The target is a DUF4145 domain-containing protein from Oomycota.

Target sequence: MGNVSSKNGFVYSANDYQLAIEASKELEFLLETHFGAHGQGLHERVSSVETSIPVPTVRSIRYVATLRNRLIHDREMRALPDRAMFIKKFDDAMAEINIILEKRRIDAGGGQAPGECIIS

Starting antibody, with heavy (HC) and light (LC) variable domains each numbered sequentially: VH: QVQLQQPGAELVKPGASVKLSCKASGYTFTDSYIHWVKQRPGRGLEWIGRIFPYNGATKYNEKFKSKATLTVDKPSSTAYMQLSSLTSEDSAVYYCARQNYSLGGIFDYWGQGTTVTVSS VL: QAVVTQESALTTSPGETVTLTCRSSTGAITEEYIVNWVQEKPDHLFTGLIGGTSYRLPGVPARFSGSLIGNKAALTITGAQTEDEAIYFCALDDNDTVVFGGGTKLTVL

A model of the two together, with the target as the first chain:
Amino acid sequence: MGNVSSKNGFVYSANDYQLAIEASKELEFLLETHFGAHGQGLHERVSSVETSIPVPTVRSIRYVATLRNRLIHDREMRALPDRAMFIKKFDDAMAEINIILEKRRIDAGGGQAPGECIIS
Amino acid sequence: QVQLQQPGAELVKPGASVKLSCKASGYTFTDSYIHWVKQRPGRGLEWIGRIFPYNGATKYNEKFKSKATLTVDKPSSTAYMQLSSLTSEDSAVYYCARQNYSLGGIFDYWGQGTTVTVSS
Amino acid sequence: QAVVTQESALTTSPGETVTLTCRSSTGAITEEYIVNWVQEKPDHLFTGLIGGTSYRLPGVPARFSGSLIGNKAALTITGAQTEDEAIYFCALDDNDTVVFGGGTKLTVL
């Protein structure tokens, strides 16, 4: 915990199973809450709103969902094959979602656009 | 057990339309994309498009955008593809296939194909 | 639009290792793509083998494996058997569109 990034408030577990499950749940929550996504899992939720999400962001989310599903269902896979890449894809998705949400807040608040918001 | 049932053959006249069916069973129909694929001898497989049965959202190969229309009927768990303005170039075998995201987005189950013959 | 290229035909013998490849005209196939491998046997029998580049479906023999090698996707059959004689398609899904390769006819003598 002490050396884990918390830029988005997310705690990066040292346990790959916990990391994958919690990353998937975080994205499920954000998609449901802010994009109106529906479905049982992360893949289904991103599919339900894919027209509202940039294609690169969809790719990052599906990467996270796929690796989480493999950890759960593939008995030959006991760890993420590339933990750094998993975190990168998760962070990329979170950064893009936060950019979208911040733009929505500025537009809804009627404020002047103060230039680029640095979130990551 | 997952099945995608397609009729075996359709004989149609040039200029007419045909509506091909794909009846799904053995899984939750609204959870997975249904894709449509064209096969002609010596020409391999051509992706026509996909539909997400949950909300009817579609994506098409640009080559087929004016030729094919994808729909679903949720109560009967049936996907449809309508082909319009038929020509001899449309004589082919047409498959529906399920895309299973829990297994990495693979086309895990295929219909047996419907052979469309456009009589000259 | 991308063109996905596969070997048109390969010949192997029972017990040999054979690798089929899948290349995209638009550049390297990276982990951002969903790579599918599908087997076609006679009478239009299609069976999914590999999804997500390397995930082998339950029930698919362990001799089948998928990977990325250099700029290409690969399907490797370690210890080919006579029943592996078939046409093998890769499909490249970029989360927007899908492009199938032309298929590789594998002959097992």

All structures and binding changes here are computed predictions, unconfirmed by measurement.

What happens with the replacements HC F52H in CDR-H2 and LC Y55N in CDR-L2?

Result: The modelled interface deteriorates sharply. HC F52 originally lies against target S47 and S48, while LC Y55 grazes target H73. The candidate cannot be placed reliably, so the starting design remains the template.

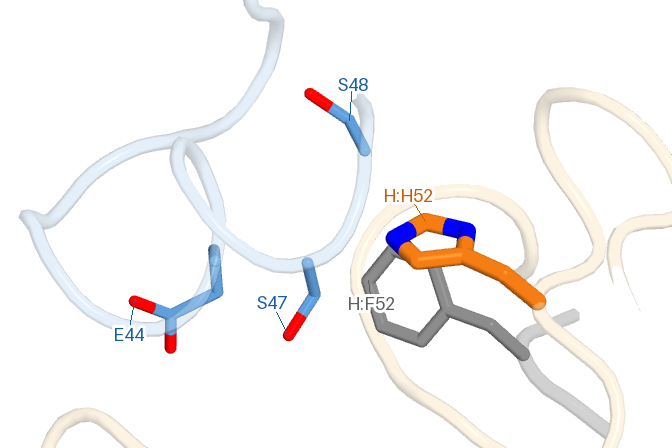
HC F52H near target E44, S47 and S48, with the old side chain gray, the new orange and target residues blue. These views use one predicted model apiece and draw its polar contacts as dashes; the text goes by what most predictions agree on, which may be fewer bonds.

How do HC Y101L in CDR-H3 and LC Y55H fare?

Result: Together they bring a steep deterioration in the modelled interface. No dependable pose emerges. HC Y101 rests against target H43 and R62 in the template, and leucine may be a poor substitute for its flat ring.

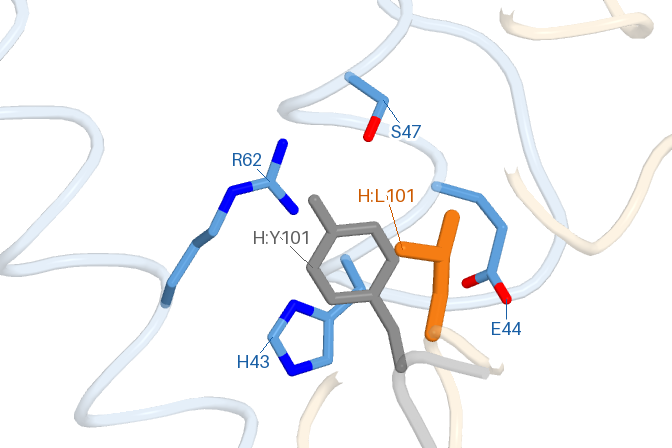
HC Y101L overlaid on the template's pose, near target H43 and R62.

What about HC Y33F, Y54F and Y101R, one in each heavy-chain loop?

Result: The modelled interface deteriorates. HC F54 preserves its contacts, but HC F33 lacks the hydroxyl that hydrogen-bonds to target S47 and E50. HC R101 bonds to target H43 yet brings positive charge near target R62, a likely cost. The pose moves, breaking the salt bridge from LC E32 to target K89.

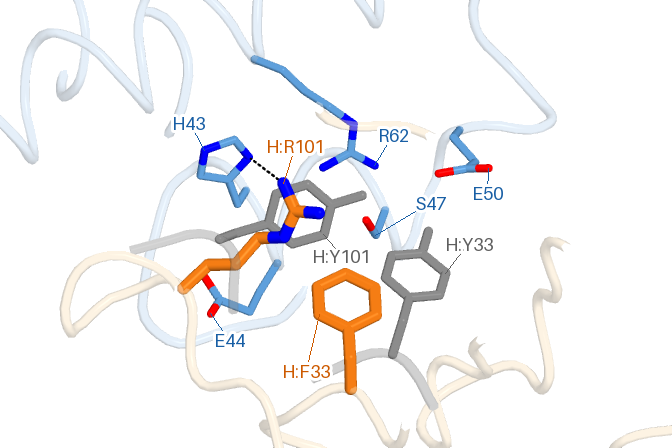
HC Y101R and Y33F near target H43, S47, E50 and R62.

How does HC F52H do alongside HC S102D in CDR-H3?

Result: This pair leaves the modelled interface worse. HC H52 still meets target S47 and S48. HC S102 only brushes target N69, whereas aspartate sits near the like-charged target E44, perhaps with nothing to offset the repulsion.

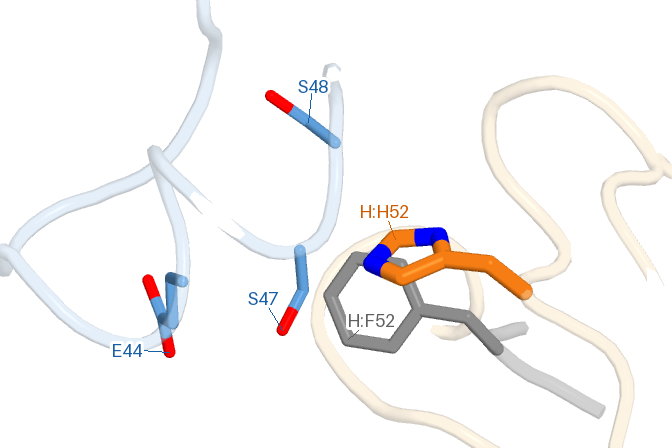
HC F52H near target E44, S47 and S48.

What follows from LC D94Q and N95V in CDR-L3?

Result: The modelled interface deteriorates badly. In the template, LC D94 makes a backbone hydrogen bond with target R59, and LC N95 touches that arginine and bonds to target R62. Removing charge and polarity here may matter, but the new pose is too uncertain to tell.

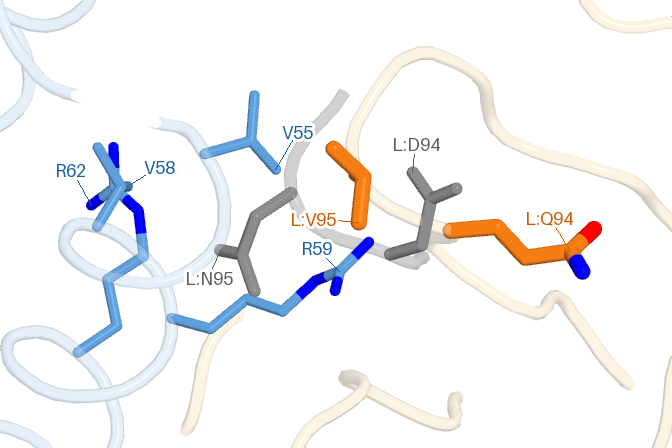
LC N95V and D94Q overlaid on the template's pose, near target R59 and R62.

Where do HC D31Y in CDR-H1, HC S102E and LC S54Y in CDR-L2 lead?

Result: The modelled interface improves, and this candidate becomes the template. Three marginal contacts fill out. HC Y31 covers target H38, G39 and E44, and LC Y54 leans on target R70. HC E102 touches target H43 and hydrogen-bonds to N69. It too lies near target E44, but its longer reach than aspartate may buy compensating contacts. The three replacements share the credit.

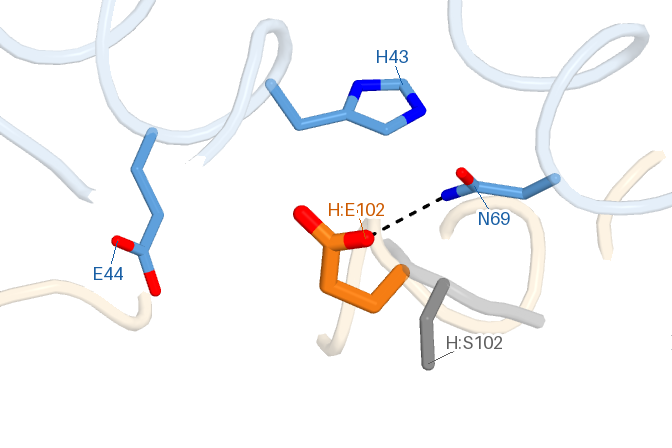
HC S102E near target H43, E44 and N69.

What is the effect of HC Y101F with LC D94P?

Result: Deterioration follows in the modelled interface. HC F101 stays against target H43 and R62 but loses a backbone hydrogen bond with H43. Proline, which has no amide hydrogen, gives up the backbone bond with target R59, and neighboring LC N95 no longer bonds to target R62.

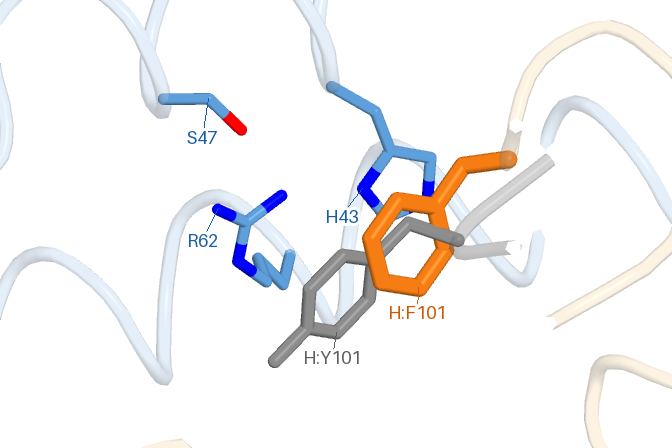
HC Y101F near target H43, S47 and R62.

How does the model respond to HC N55S in CDR-H2 and LC D96W in CDR-L3?

Result: Its interface deteriorates greatly. In the template, HC N55 hydrogen-bonds to the backbone of target S48, and LC D96 adjoins target V55. Serine may be too short or tryptophan too bulky, though no trustworthy pose shows which.

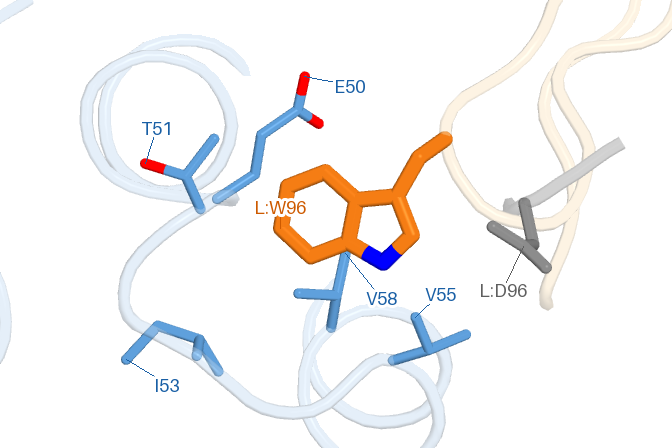
LC D96W overlaid on the template's pose, near target E50, V55 and V58.

What comes of HC F52Q and LC N95D?

Result: The modelled interface gets worse. LC D95 turns a hydrogen bond with target R62 into a salt bridge but leaves target V58. HC Q52 keeps target S47 and loses S48, suggesting that a ring spans these serines better.

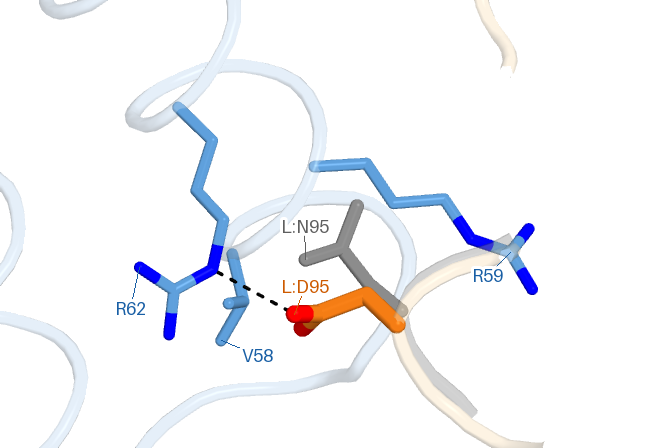
LC N95D near target V58, R59 and R62.

And HC Y101E together with LC Y54E?

Result: There is a large deterioration in the modelled interface. Both tyrosines give up packing against arginines for salt bridges, HC E101 with target R62 and LC E54 with target R70. Exposed charge pairs must compete with water and may not repay the lost aromatic surface.

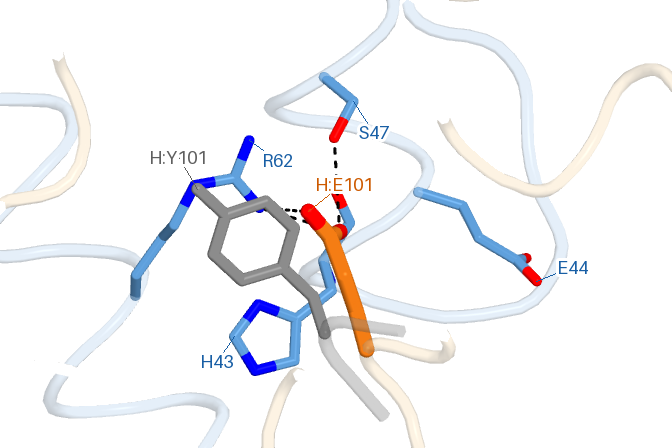
HC Y101E near target H43, E44 and R62.

What do HC F52Y and HC I106P, in CDR-H3, bring?

Result: They improve the modelled interface and are carried into the template. The contacts do not explain why: HC Y52 covers target S47 and S48 as before, and HC position 106 makes no lasting contact with either side chain. Proline might stiffen the loop.

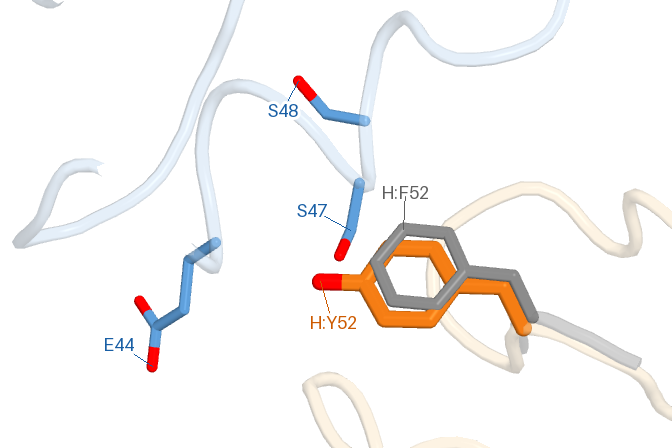
HC F52Y near target E44, S47 and S48.

How do HC Y31S, Y52W and G104N, the last in CDR-H3, work out?

Result: The modelled interface suffers a major deterioration. No reliable pose is found. Serine removes a ring that lies on target H38 and E44, while the other replacements add bulk beside target S47, S48 and T66. Any of these could be responsible.

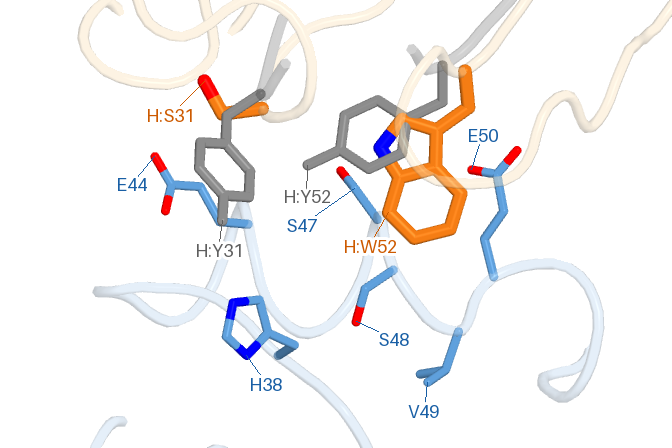
HC Y52W and Y31S overlaid on the template's pose, near target H38, E44, S47 and S48.

What if the replacements are HC Y31R, Y54L and N55D?

Result: Here the modelled interface deteriorates severely. HC R31 and L54 lose steady contact with the target, whereas both tyrosines touch target H38 in the template. HC D55 bonds to that histidine instead of the target S48 backbone. The binder shifts, and HC Y33 loses its bonds to target S47 and E50, so the two rings may help hold the pose.

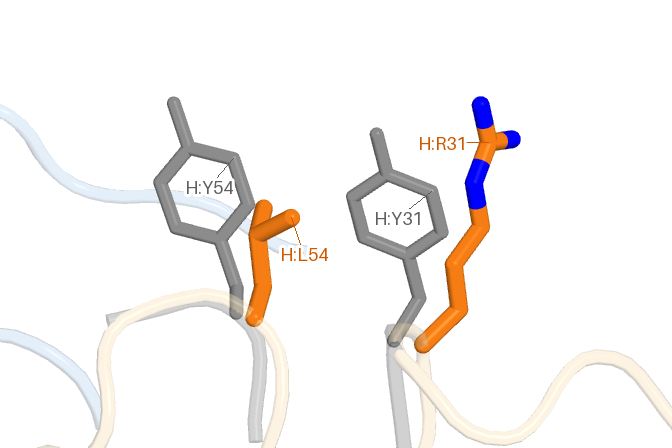
HC Y31R and Y54L, with the template overlaid on the new pose and no target residue near enough to draw.

How about HC Y33A with HC A57I in CDR-H2?

Result: A poorer modelled interface emerges. HC I57 gains contact with target S48, but alanine cannot replace the hydrogen bonds from HC Y33 to target S47, E50 and R62. The pose changes, consistent with that tyrosine being an anchor.

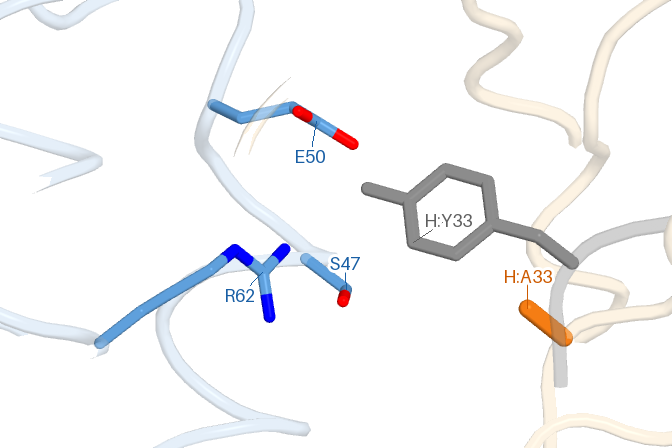
HC Y33A near target S47, E50 and R62.

What does pairing LC Y55H with LC D94T do?

Result: It makes the modelled interface deteriorate. LC T94 retains the backbone bond with target R59, while LC H55 keeps target R70 but trades T66 for N69. As the binder repositions, HC Y33 loses its bonds to target S47 and R62, a possible indirect cost.

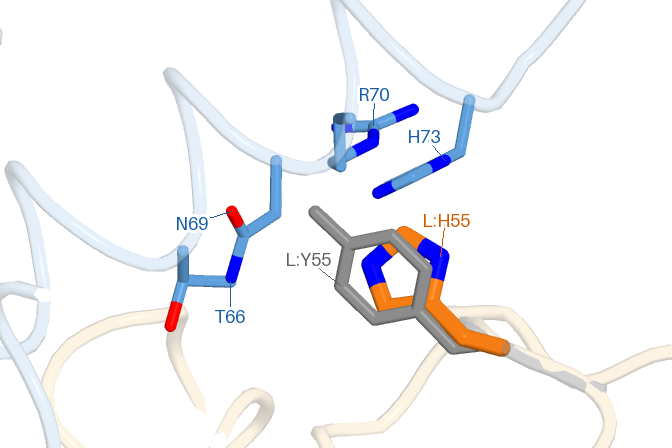
LC Y55H near target T66, N69 and R70, with the template overlaid on the new pose.

What happens with LC D94E and N95W?

Result: The modelled interface improves greatly, and both replacements are kept. LC E94 preserves the backbone bond with target R59 and adds a salt bridge, plausibly through its extra length. LC W95 surrenders a hydrogen bond to target R62 but spreads across R59, R62 and T66; broad aromatic faces suit arginine's flat, charged end. HC E102 also gains a bond to the target L42 backbone. Neither replacement is tested alone.

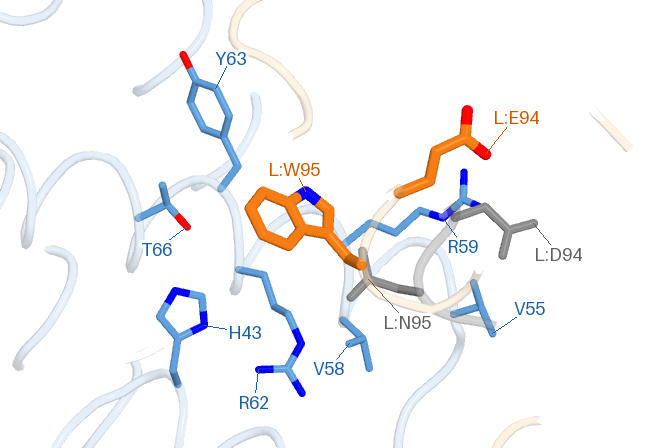
LC N95W and D94E near target R59, R62 and T66.

This candidate is the best overall, with a confidently modelled interface predicted to be far better than the start. It carries HC D31Y, F52Y, S102E and I106P, plus LC S54Y, D94E and N95W.

Final sequences: VH: QVQLQQPGAELVKPGASVKLSCKASGYTFTYSYIHWVKQRPGRGLEWIGRIYPYNGATKYNEKFKSKATLTVDKPSSTAYMQLSSLTSEDSAVYYCARQNYELGGPFDYWGQGTTVTVSS VL: QAVVTQESALTTSPGETVTLTCRSSTGAITEEYIVNWVQEKPDHLFTGLIGGTYYRLPGVPARFSGSLIGNKAALTITGAQTEDEAIYFCALDEWDTVVFGGGTKLTVL

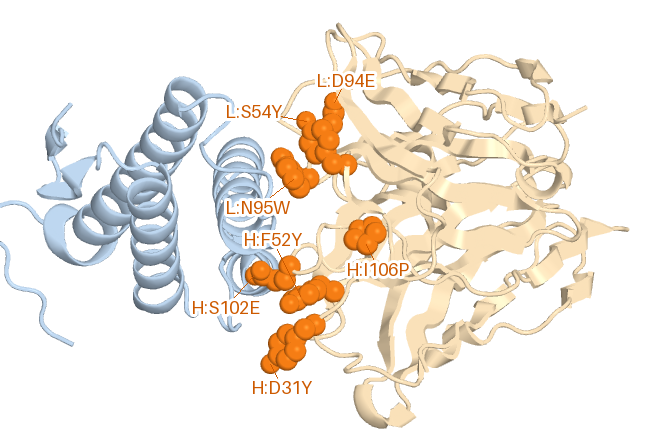
The final complex, with the target pale blue, the binder pale orange and changed side chains as orange spheres.

Against target H38 through E50, the predictions favor tyrosines at HC 31, 52 and 54, with HC Y33 hydrogen-bonding to target S47, E50 and R62. They also favor HC R50 pairing with target E50, HC N55 bonding to the target S48 backbone, and HC E102 reaching target N69 and the backbone from L42 to E44.

For the target's basic residues, they favor rings supported by well-placed acids: HC Y101 on target H43 and R62, LC W95 on target R59 and R62, and LC Y54 and Y55 on target R70. LC E94 and D96 pair with target R59, LC E31 with target R70, and LC E32 with target K89.

Since replacements come in groups, individual roles remain inferences. Still, the predictions argue against trading these rings for small or charged side chains, removing the HC Y33 hydroxyl, or neutralizing LC position 94.